# A helical minibinder against a bacterial GTP-binding protein

Target sequence: MKIGEIAVITHNTQTSEDFIKSICKKIDVKNGIVSFGRFDANDQLGLHLYGISLDKEDKNVSWDLISRKMLAYIIFFDWENFSSLETINPILDKFSNNVTAPIIIVANVKDMDQPPIPKSFFINKGIAFSANCRFLFGQAEQPESARKIMVLITNMLLEKVAG

Starting binder: NNLTEDEEDELFNIVSGLVSFLFKAFPEPSEDKIDLVKRVYKKFSPSHQRKFKKILRELKEEGYGDELEEVINS

A model of the two together, with the target as the first chain:
């Protein structure tokens, strides 16, 4: 069985745990810094989700090594709390041109009925997206929303193979 | 393609696993999914194509991807 690793980077611990539970049904391990869950896609591939909470981040975490290892990156911020976006900006800057794997930026919302985001929003926040980056609204605690995020990642990875 | 046999097997395991996940996570029929599977299938060696068809048959037996019949029978 091959292991594919996915980083779930969040502003707070609750969001990363919510996402892992939504996909993996449970959290297999947590040690106060990292939450971990497993989902076996088939006999050939297991998916390992690592929840890394920026409010609990260990200063010994090597972001350069993490940026090279993951099958994909999921980065959450709270739509109703834009200071959480400022928390993830250093990670986005570090990942900008150094990561070729999919990067999914998720605005976590209580209600999926959101107006379209004007392009000026990202420019005014100084956020530049690479070609492997996508932005969407999501709900980490809702299995259907979490599943759609994983489907997007899967499509992006398969398209790279298909050419 | 300068991949070793082991590297080709690893890529096959990742890709076949992602296809299985895709159909389990989003089971609604989609021409885009089938087109993607066909394009991925064409990238495999004949040996991996046979293994992939077996994996697709197992996926159908579990109740996923009824639309995969065309790829299985190709």
């Amino acid at each position: 069985m091959k292991i594919g690793e996915i980083a779930v980077i969040t502003h707070n611990t609750q969001t990363s745990e919510d996402f892992i539970k939504s996909i993996c049904k449970k959290i297999d391990v947590k040690n106060g810094i990292v939450s971990f869950g497993r989902f076996d896609a088939n006999d050939q591939l297991g998916l390992h989700l690592y929840g890394i909470s920026l409010d609990k981040e260990d200063k010994n975490v090597s972001w350069d090594l993490i940026s090279r290892k993951m099958l994909a990156y999921i980065i959450f911020f709270d739509w109703e709390n834009f200071s959480s976006l400022e928390t993830i900006n250093p990670i986005l800057d570090k990942f900008s041109n150094n990561v070729t794997a999919p990067i999914i930026i998720v605005a976590n919302v209580k209600d999926m009925d959101q107006p379209p985001i004007p392009k000026s929003f990202f420019i005014n926040k100084g956020i530049a997206f690479s070609a492997n980056c996508r932005f969407l609204f999501g709900q980490a605690e809702q299995p259907e929303s979490a599943r759609k995020i994983m489907v997007l990642i899967t499509n992006m990875l398969l398209e790279k193979v298909a050419g | 393609n300068n991949l070793t046999e082991d590297e080709e097997d690893e890529l096959f395991n990742i890709v076949s696993g992602l296809v299985s996940f895709l159909f389990k996570a989003f089971p609604e029929p989609s021409e885009d999914k089938i087109d993607l599977v066909k394009r991925v299938y064409k990238k495999f060696s004949p040996s991996h194509q046979r293994k992939f068809k077996k994996i697709l048959r197992e996926l159908k037996e579990e109740g996923y991807g009824d639309e995969l019949e065309e790829v299985i029978n190709s």

The target was a bacterial GTP-binding protein, possibly a single domain of it. The site combined a helical face (Arg147, Met150, Val151, Thr154, Leu157, Leu158) with strand residues (Lys2, Phe39, Ala41, Asn42, Leu45, Leu47) and nearby loops. The 74-residue binder met it mainly with its first helix, while its second helix lay by target Leu158, Glu159 and Ala162.

All structures here, and every gain, loss or tie, came from computation and were not measured. Each variant was built on and compared with the reference, the best design up to that point. Its substitutions were carried forward only if it became the new reference.

## The first helix and the target's strands

The first variant combined Ser20Pro and Phe21Met. Binder Ser20 had hydrogen-bonded to target Asn42, and Phe21 had rested against target Phe39, Leu47, Met150 and Thr154. The pair was predicted to impair binding severely. Proline only grazed the target, and methionine gained Ala41 but lost Phe39 and Met150. Proline lacks the backbone NH that a helix needs, so distortion may have compounded the loss of the ring.

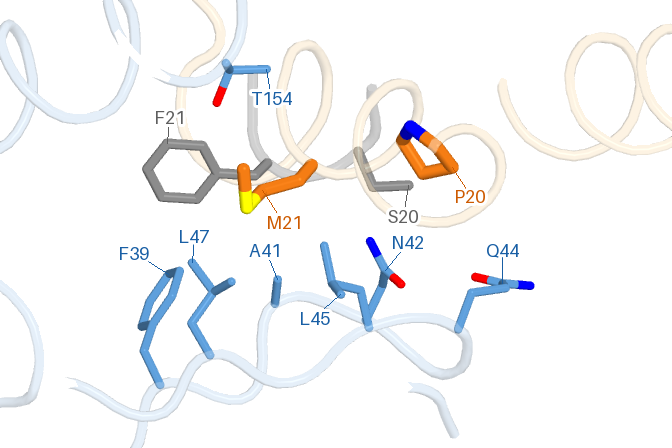
Ser20Pro and Phe21Met near target Phe39, Asn42, Leu47 and Thr154, with old side chains gray, new ones orange and target residues blue. The close-ups each come from a single predicted structure, whose polar contacts are dashed; a bond that most other predictions lack is treated as absent in the text.

Val15Phe and Lys24Asn replaced a valine touching target Val161 and a lysine hydrogen-bonded to the backbone of target Ala41. The modelled interaction got much weaker. The phenylalanine met Leu158 instead, and asparagine, probably too short for the old hydrogen bond, merely brushed Arg147. Either change could have been responsible.

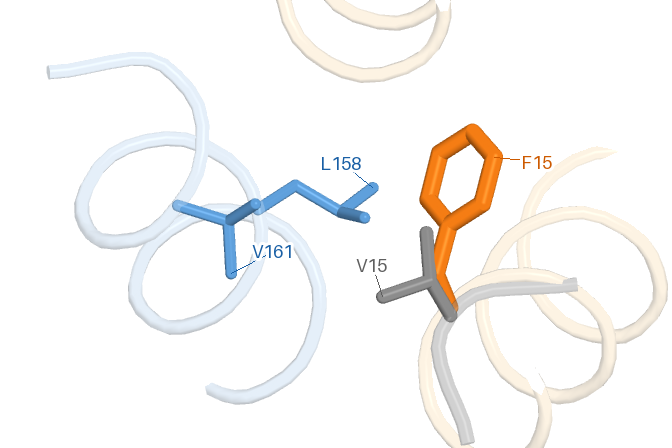
Val15Phe with target Leu158 and Val161.

Next came Asn1Ser, at a terminus with no stable target contact, and Asn13Ile, where asparagine had lain against target Gln44. This variant came out ahead in the prediction and became the reference. Ser1 stayed clear of the target, while Ile13 touched both Gln44 and Lys2. Nonpolar packing against the carbon stems of these polar residues was a plausible reason, although neither substitution was tested alone.

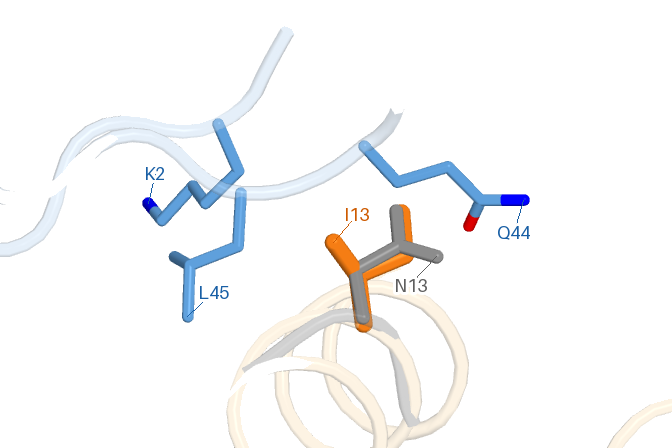
Asn13Ile with target Lys2, Gln44 and Leu45.

Phe21Ile and Lys24Gly removed the ring lying between target Phe39 and Met150, along with the lysine bonded to Ala41. They were expected to reduce affinity. Isoleucine reached Phe39 and Ala41 but not the target helix, and glycine made no lasting contact. Thinner packing and a more flexible binder helix were both possible causes.

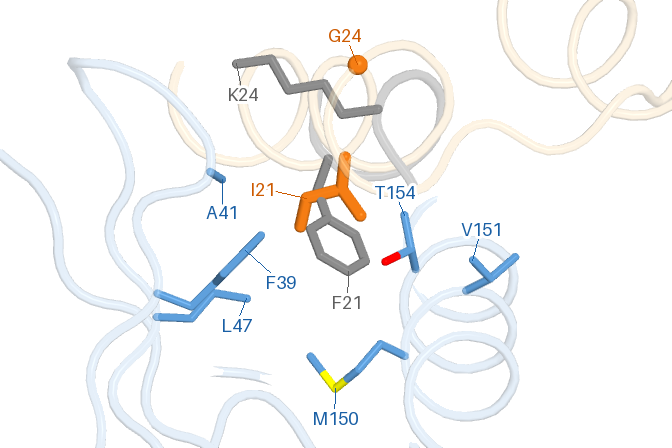
Phe21Ile and Lys24Gly with target Phe39, Ala41, Leu47 and Met150.

## Along the target helix

Phe26Ile altered a loop residue that lightly touched target Val151, and Leu36Asp a second-helix residue packed against target Leu158 and Glu159. Together they were predicted to diminish binding sharply. Isoleucine settled against Val151, but aspartate put a negative charge beside Glu159, and binder Arg39 lost its salt bridge to that glutamate. Repulsion in place of nonpolar packing was the likeliest explanation.

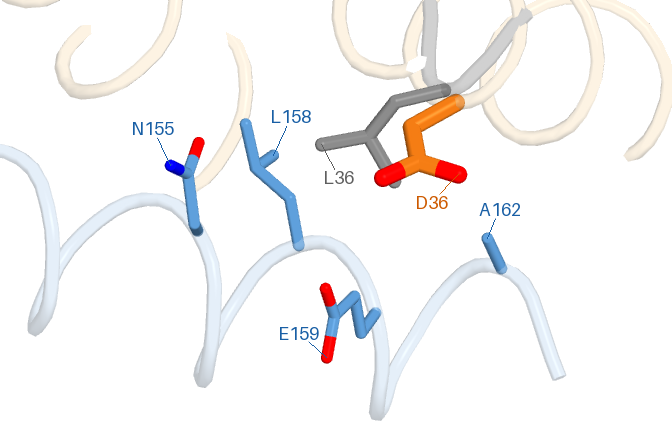
Leu36Asp with target Asn155, Leu158, Glu159 and Ala162.

Glu10Tyr replaced the salt-bridge partner of target Lys2, and Leu22Thr a leucine in loose contact with target Val151, Thr154, Asn155 and Leu158. The variant fell behind in the prediction. The binder shifted, leaving Tyr10 against Lys2 and Thr22 against Arg147, while binder Leu18 lost target Leu157. A small polar residue may have supported the helix poorly, but the movement obscured the cause.

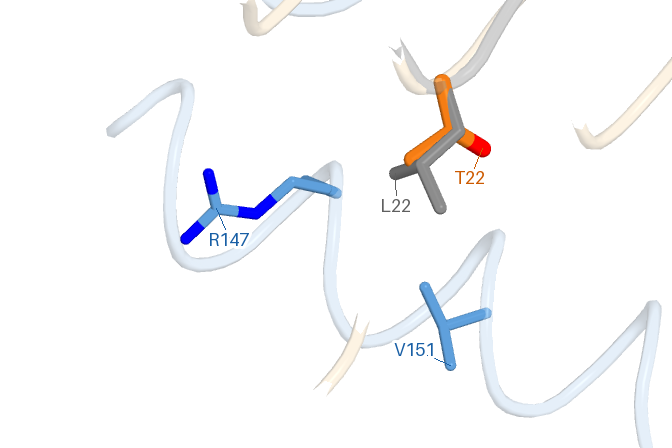
Leu22Thr with target Arg147 and Val151, the old binder overlaid on the new pose.

Leu22Ser changed the same loosely seated leucine, and Ala25Gly an alanine resting on target Arg147. The modelled interaction weakened greatly. Serine only skimmed Thr154 and glycine Arg147, while binder Leu18 and Phe21 lost target Leu158 and Thr154, respectively. Both substitutions remove nonpolar surface and are less favorable in a helix, which probably loosened this stretch.

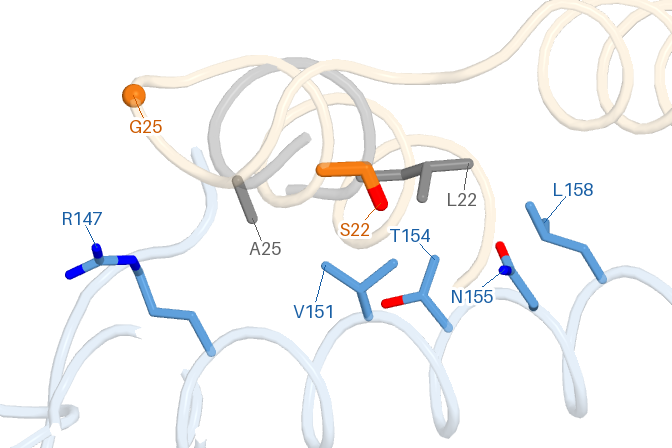
Leu22Ser and Ala25Gly with target Arg147, Val151, Thr154 and Leu158.

Glu10Trp and Leu36Ile changed the glutamate paired with target Lys2 and the leucine against target Leu158 and Glu159. Predicted binding stayed about level. Tryptophan lay on Lys2 and Ile3, and isoleucine kept both of the leucine's partners. The salt bridge therefore seemed replaceable by packing, and position 36 appeared to accept a similar aliphatic residue.

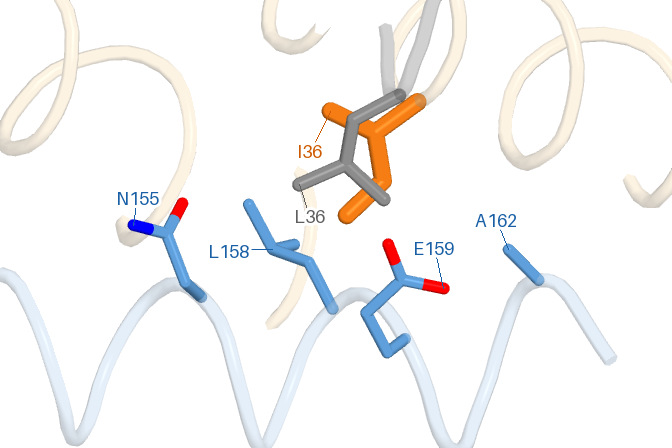
Leu36Ile with target Asn155, Leu158, Glu159 and Ala162.

## The middle of the first helix and its neighbors

Binder Leu18 sat among target Leu45, Thr154, Leu157 and Leu158, and Val19 also touched Leu158. Leu18Tyr with Val19Ala was expected to reduce affinity drastically. No reliable bound arrangement emerged, so new contacts could not be read. Tyrosine may have been too bulky for the space, while alanine offered less surface to Leu158.

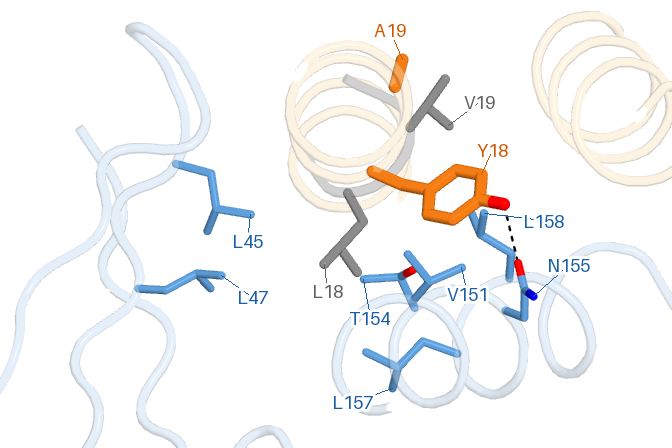
Leu18Tyr and Val19Ala with target Leu45, Thr154, Leu157 and Leu158.

Ile14Met was paired with Ala25Gly, at positions that had contacted target Lys2 and Arg147, respectively. The combination was predicted to impair binding. Methionine kept Lys2 and added Leu45 and Leu71, while glycine nearly lost Arg147. The cost of glycine in the helix may have outweighed the extra packing.

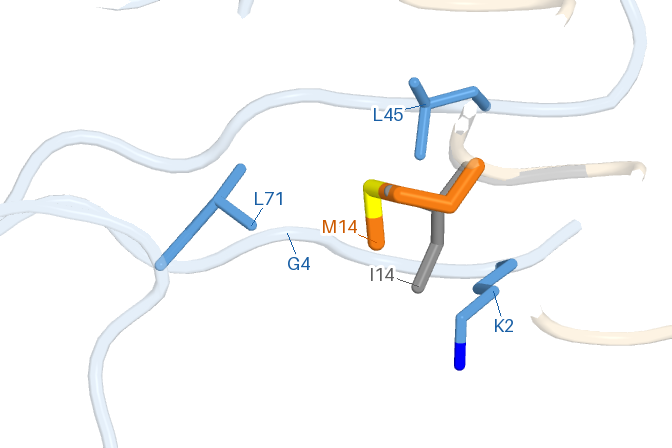
Ile14Met with target Lys2, Leu45 and Leu71.

Ile14Thr and Leu22Phe replaced the isoleucine on target Lys2 and the leucine that skirted the target helix. The modelled interaction was essentially unchanged. Threonine still met Lys2, and phenylalanine packed against Val151, Thr154 and Leu158, although binder Leu18 lost its contact with Leu158. The ring seemed to fit without bringing a net benefit.

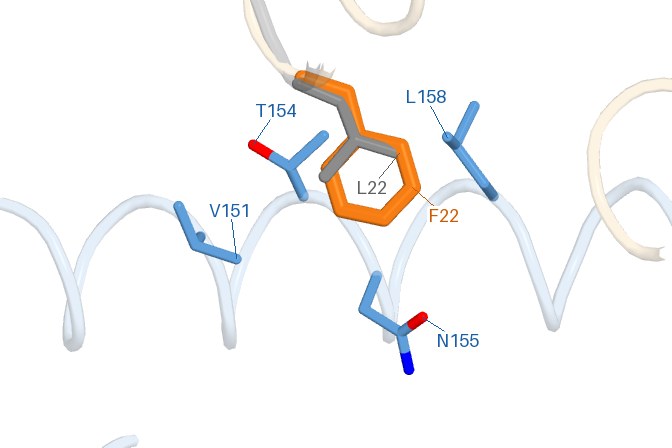
Leu22Phe with target Val151, Thr154, Asn155 and Leu158.

Leu22Phe then appeared with Leu18Tyr, changing both the loosely held leucine and the one enclosed by target Leu45, Thr154, Leu157 and Leu158. This variant came out far behind in the prediction. Tyrosine reached Leu47, Leu71 and Ile153 but gave up Leu45 and Leu158, and Phe22 packed only against Val151. Since Leu22Phe had been tolerated before, crowding by tyrosine was the stronger suspect.

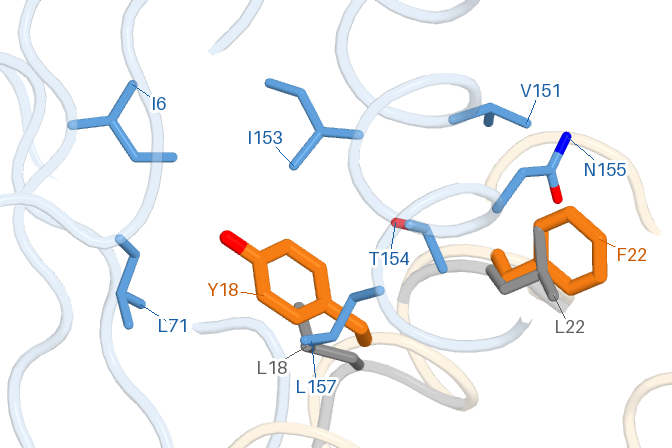
Leu18Tyr and Leu22Phe with target Leu71, Val151, Ile153, Thr154 and Leu157.

Leu18Ile put an isomer into that same nonpolar pocket, while Ala25Gly again removed the methyl group on target Arg147. A large drop in affinity was expected. Isoleucine kept all the leucine's partners and glycine hardly reached Arg147, so contacts did little to explain the size of the loss. Branching next to the backbone, together with glycine, may have destabilized the helix.

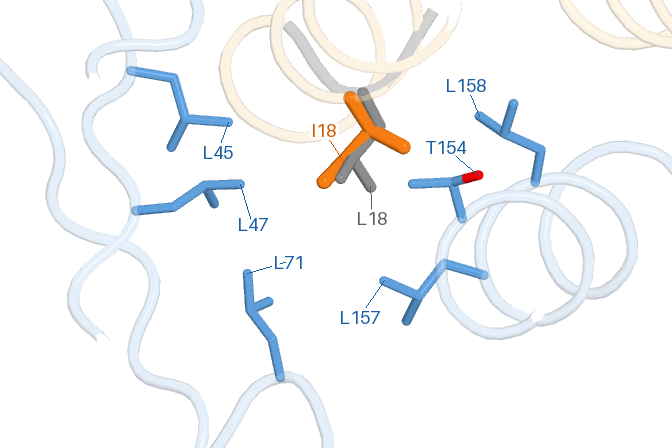
Leu18Ile with target Leu45, Thr154, Leu157 and Leu158.

Another variant joined Leu22Phe, at the loose contact with the target helix, to Leu36Lys, where leucine had covered target Leu158 and Glu159. It was predicted to diminish binding strongly. Yet the ring packed along the target helix, and lysine kept Leu158, hydrogen-bonded to Asn155 and formed a salt bridge with Glu159. These contacts did not explain the result, though partly burying a charge may have cost more than the new bonds returned.

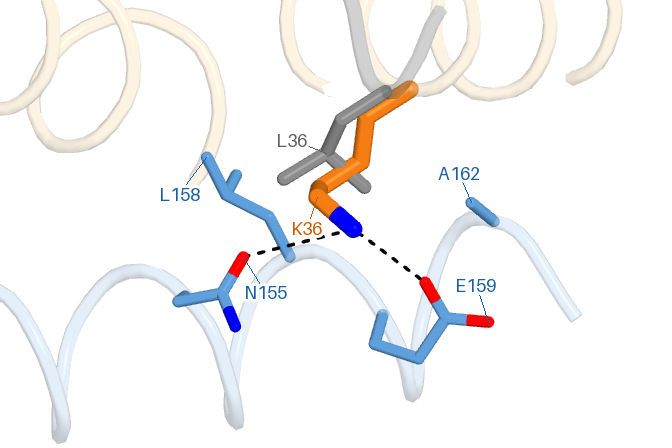
Leu36Lys with target Asn155, Leu158, Glu159 and Ala162.

## Around target Asn42, Lys2 and Phe39

Ser20Pro and Ala25Asn replaced the serine bonded to target Asn42 and the alanine on target Arg147. The modelled interaction got weaker. Asparagine touched Arg147 and made a backbone hydrogen bond with it, but proline had no persistent contact, and binder Lys24 lost its bond to target Ala41. As before, proline may have disturbed the helix.

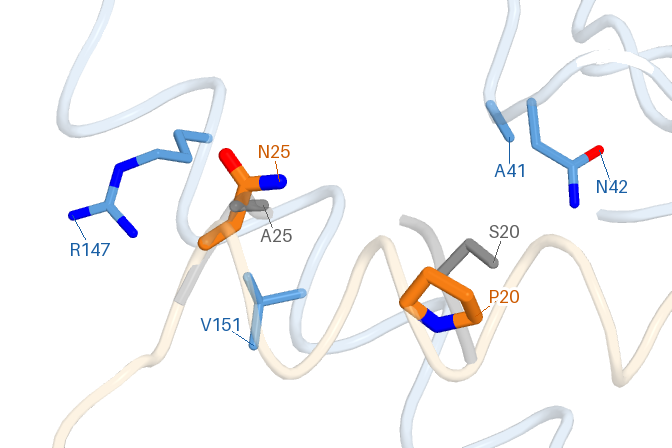
Ser20Pro and Ala25Asn with target Ala41, Asn42 and Arg147.

Ser16Tyr enlarged a residue that just reached target Asn42, and Leu18Gln changed the leucine between target Leu45 and the target helix. The pair was predicted to impair binding heavily. Tyrosine lay against Asn42 and Gln44, while glutamine hydrogen-bonded to Thr154 but lost Leu45. One hydrogen bond probably could not pay for placing an amide among leucines.

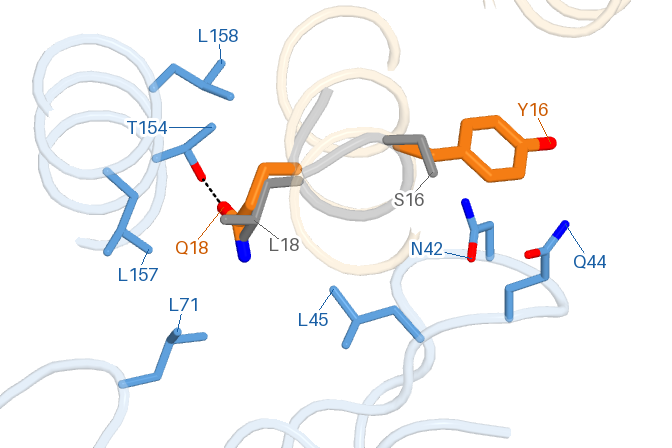
Ser16Tyr and Leu18Gln with target Asn42, Gln44, Leu45, Thr154 and Leu157.

Glu10Leu and Ile14Val altered two neighbors of target Lys2, one salt-bridged to it and the other packed against it. The prediction was roughly a tie. Leucine lay against Lys2, and valine made only glancing contact with Leu45 and Leu71. This edge of the interface again seemed permissive.

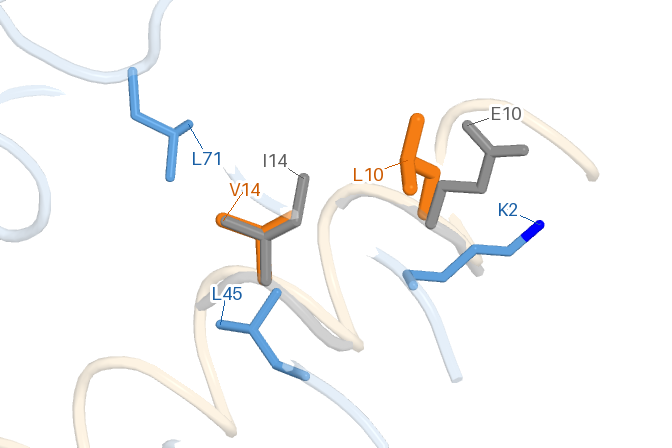
Glu10Leu and Ile14Val with target Lys2, Leu45 and Leu71.

Ser20Thr changed the hydrogen-bond partner of target Asn42, and Tyr41His a second-helix residue with no regular target contact. They were expected to enhance affinity, and the variant became the reference. Threonine only brushed Ala41 and Asn42, and histidine stayed off the target, but the binder shifted. Its Leu11 gained target Leu157 and Lys160, while its Leu18 left Leu157 and Leu158 and its Val15 left Val161. The benefit may have come from this reseating, which could not be assigned to either substitution.

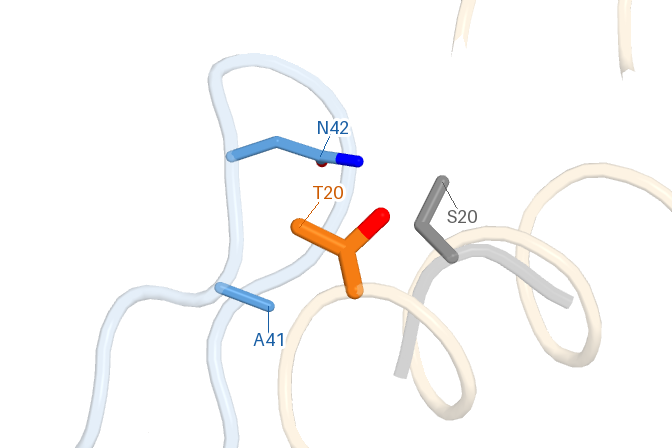
Ser20Thr with target Ala41 and Asn42.

Phe21Val and Lys24Phe were made in this new pose. Binder Phe21 had touched target Ile23, Phe39, Leu47 and Met150, while Lys24 lay on Phe39 and bonded to the Ala41 backbone. Affinity was expected to remain about the same. Valine contacted Phe39, Ala41 and Leu47, Phe24 lay on Phe39, and binder Ala25 picked up target Ile23. The ring added at position 24 may have offset the one removed at 21.

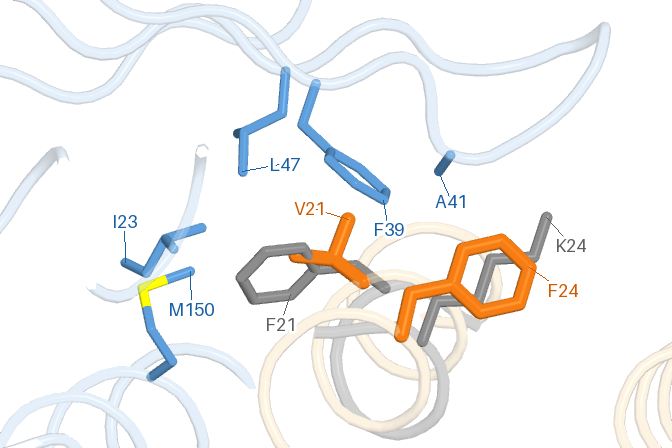
Phe21Val and Lys24Phe with target Ile23, Phe39, Ala41, Leu47 and Met150.

## The resulting interface

The best design carried Asn1Ser, Asn13Ile, Ser20Thr and Tyr41His. It came out far ahead of the start in the prediction, with a confidently modelled interface.

Final binder: SNLTEDEEDELFIIVSGLVTFLFKAFPEPSEDKIDLVKRVHKKFSPSHQRKFKKILRELKEEGYGDELEEVINS

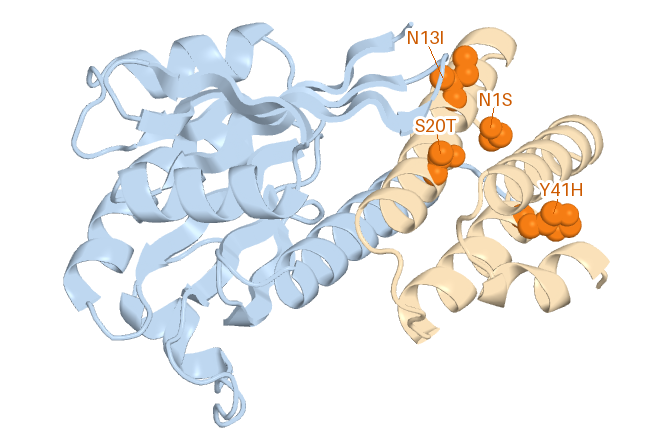
The whole final complex, with the target pale blue, the binder pale orange and side chains that differ from the start as orange spheres.

Because substitutions came in pairs, preferences at single positions remained inferences. The predictions favored a nonpolar face on the binder's first helix. Leu18 lay on target Leu45, Leu47 and Thr154, and every variant replacing it fell far behind. Phe21 bridged target Ile23, Phe39, Leu47 and Met150, and its loss was tolerated only in the shifted pose with a ring added at 24. Position 22, by target Met150 and Val151, suited leucine or possibly phenylalanine.

Toward the edges, the predictions favored the design with Ile13 on target Gln44 and Thr20 near Asn42, while positions 10 and 14 accepted varied side chains. In the final pose, binder Leu11 covered target Leu157, Lys160 and Val161, and binder Phe26 and Asp32 met target Arg147, the latter through a salt bridge. On the second helix, position 36 suited leucine or isoleucine, and binder Val40, Lys43 and the following loop's Phe44 gathered around target Leu158.

The predictions argued against proline or glycine within the first helix, bulky or polar replacements at 18, small polar residues at 22 and either charge at 36, even where such variants gained new contacts.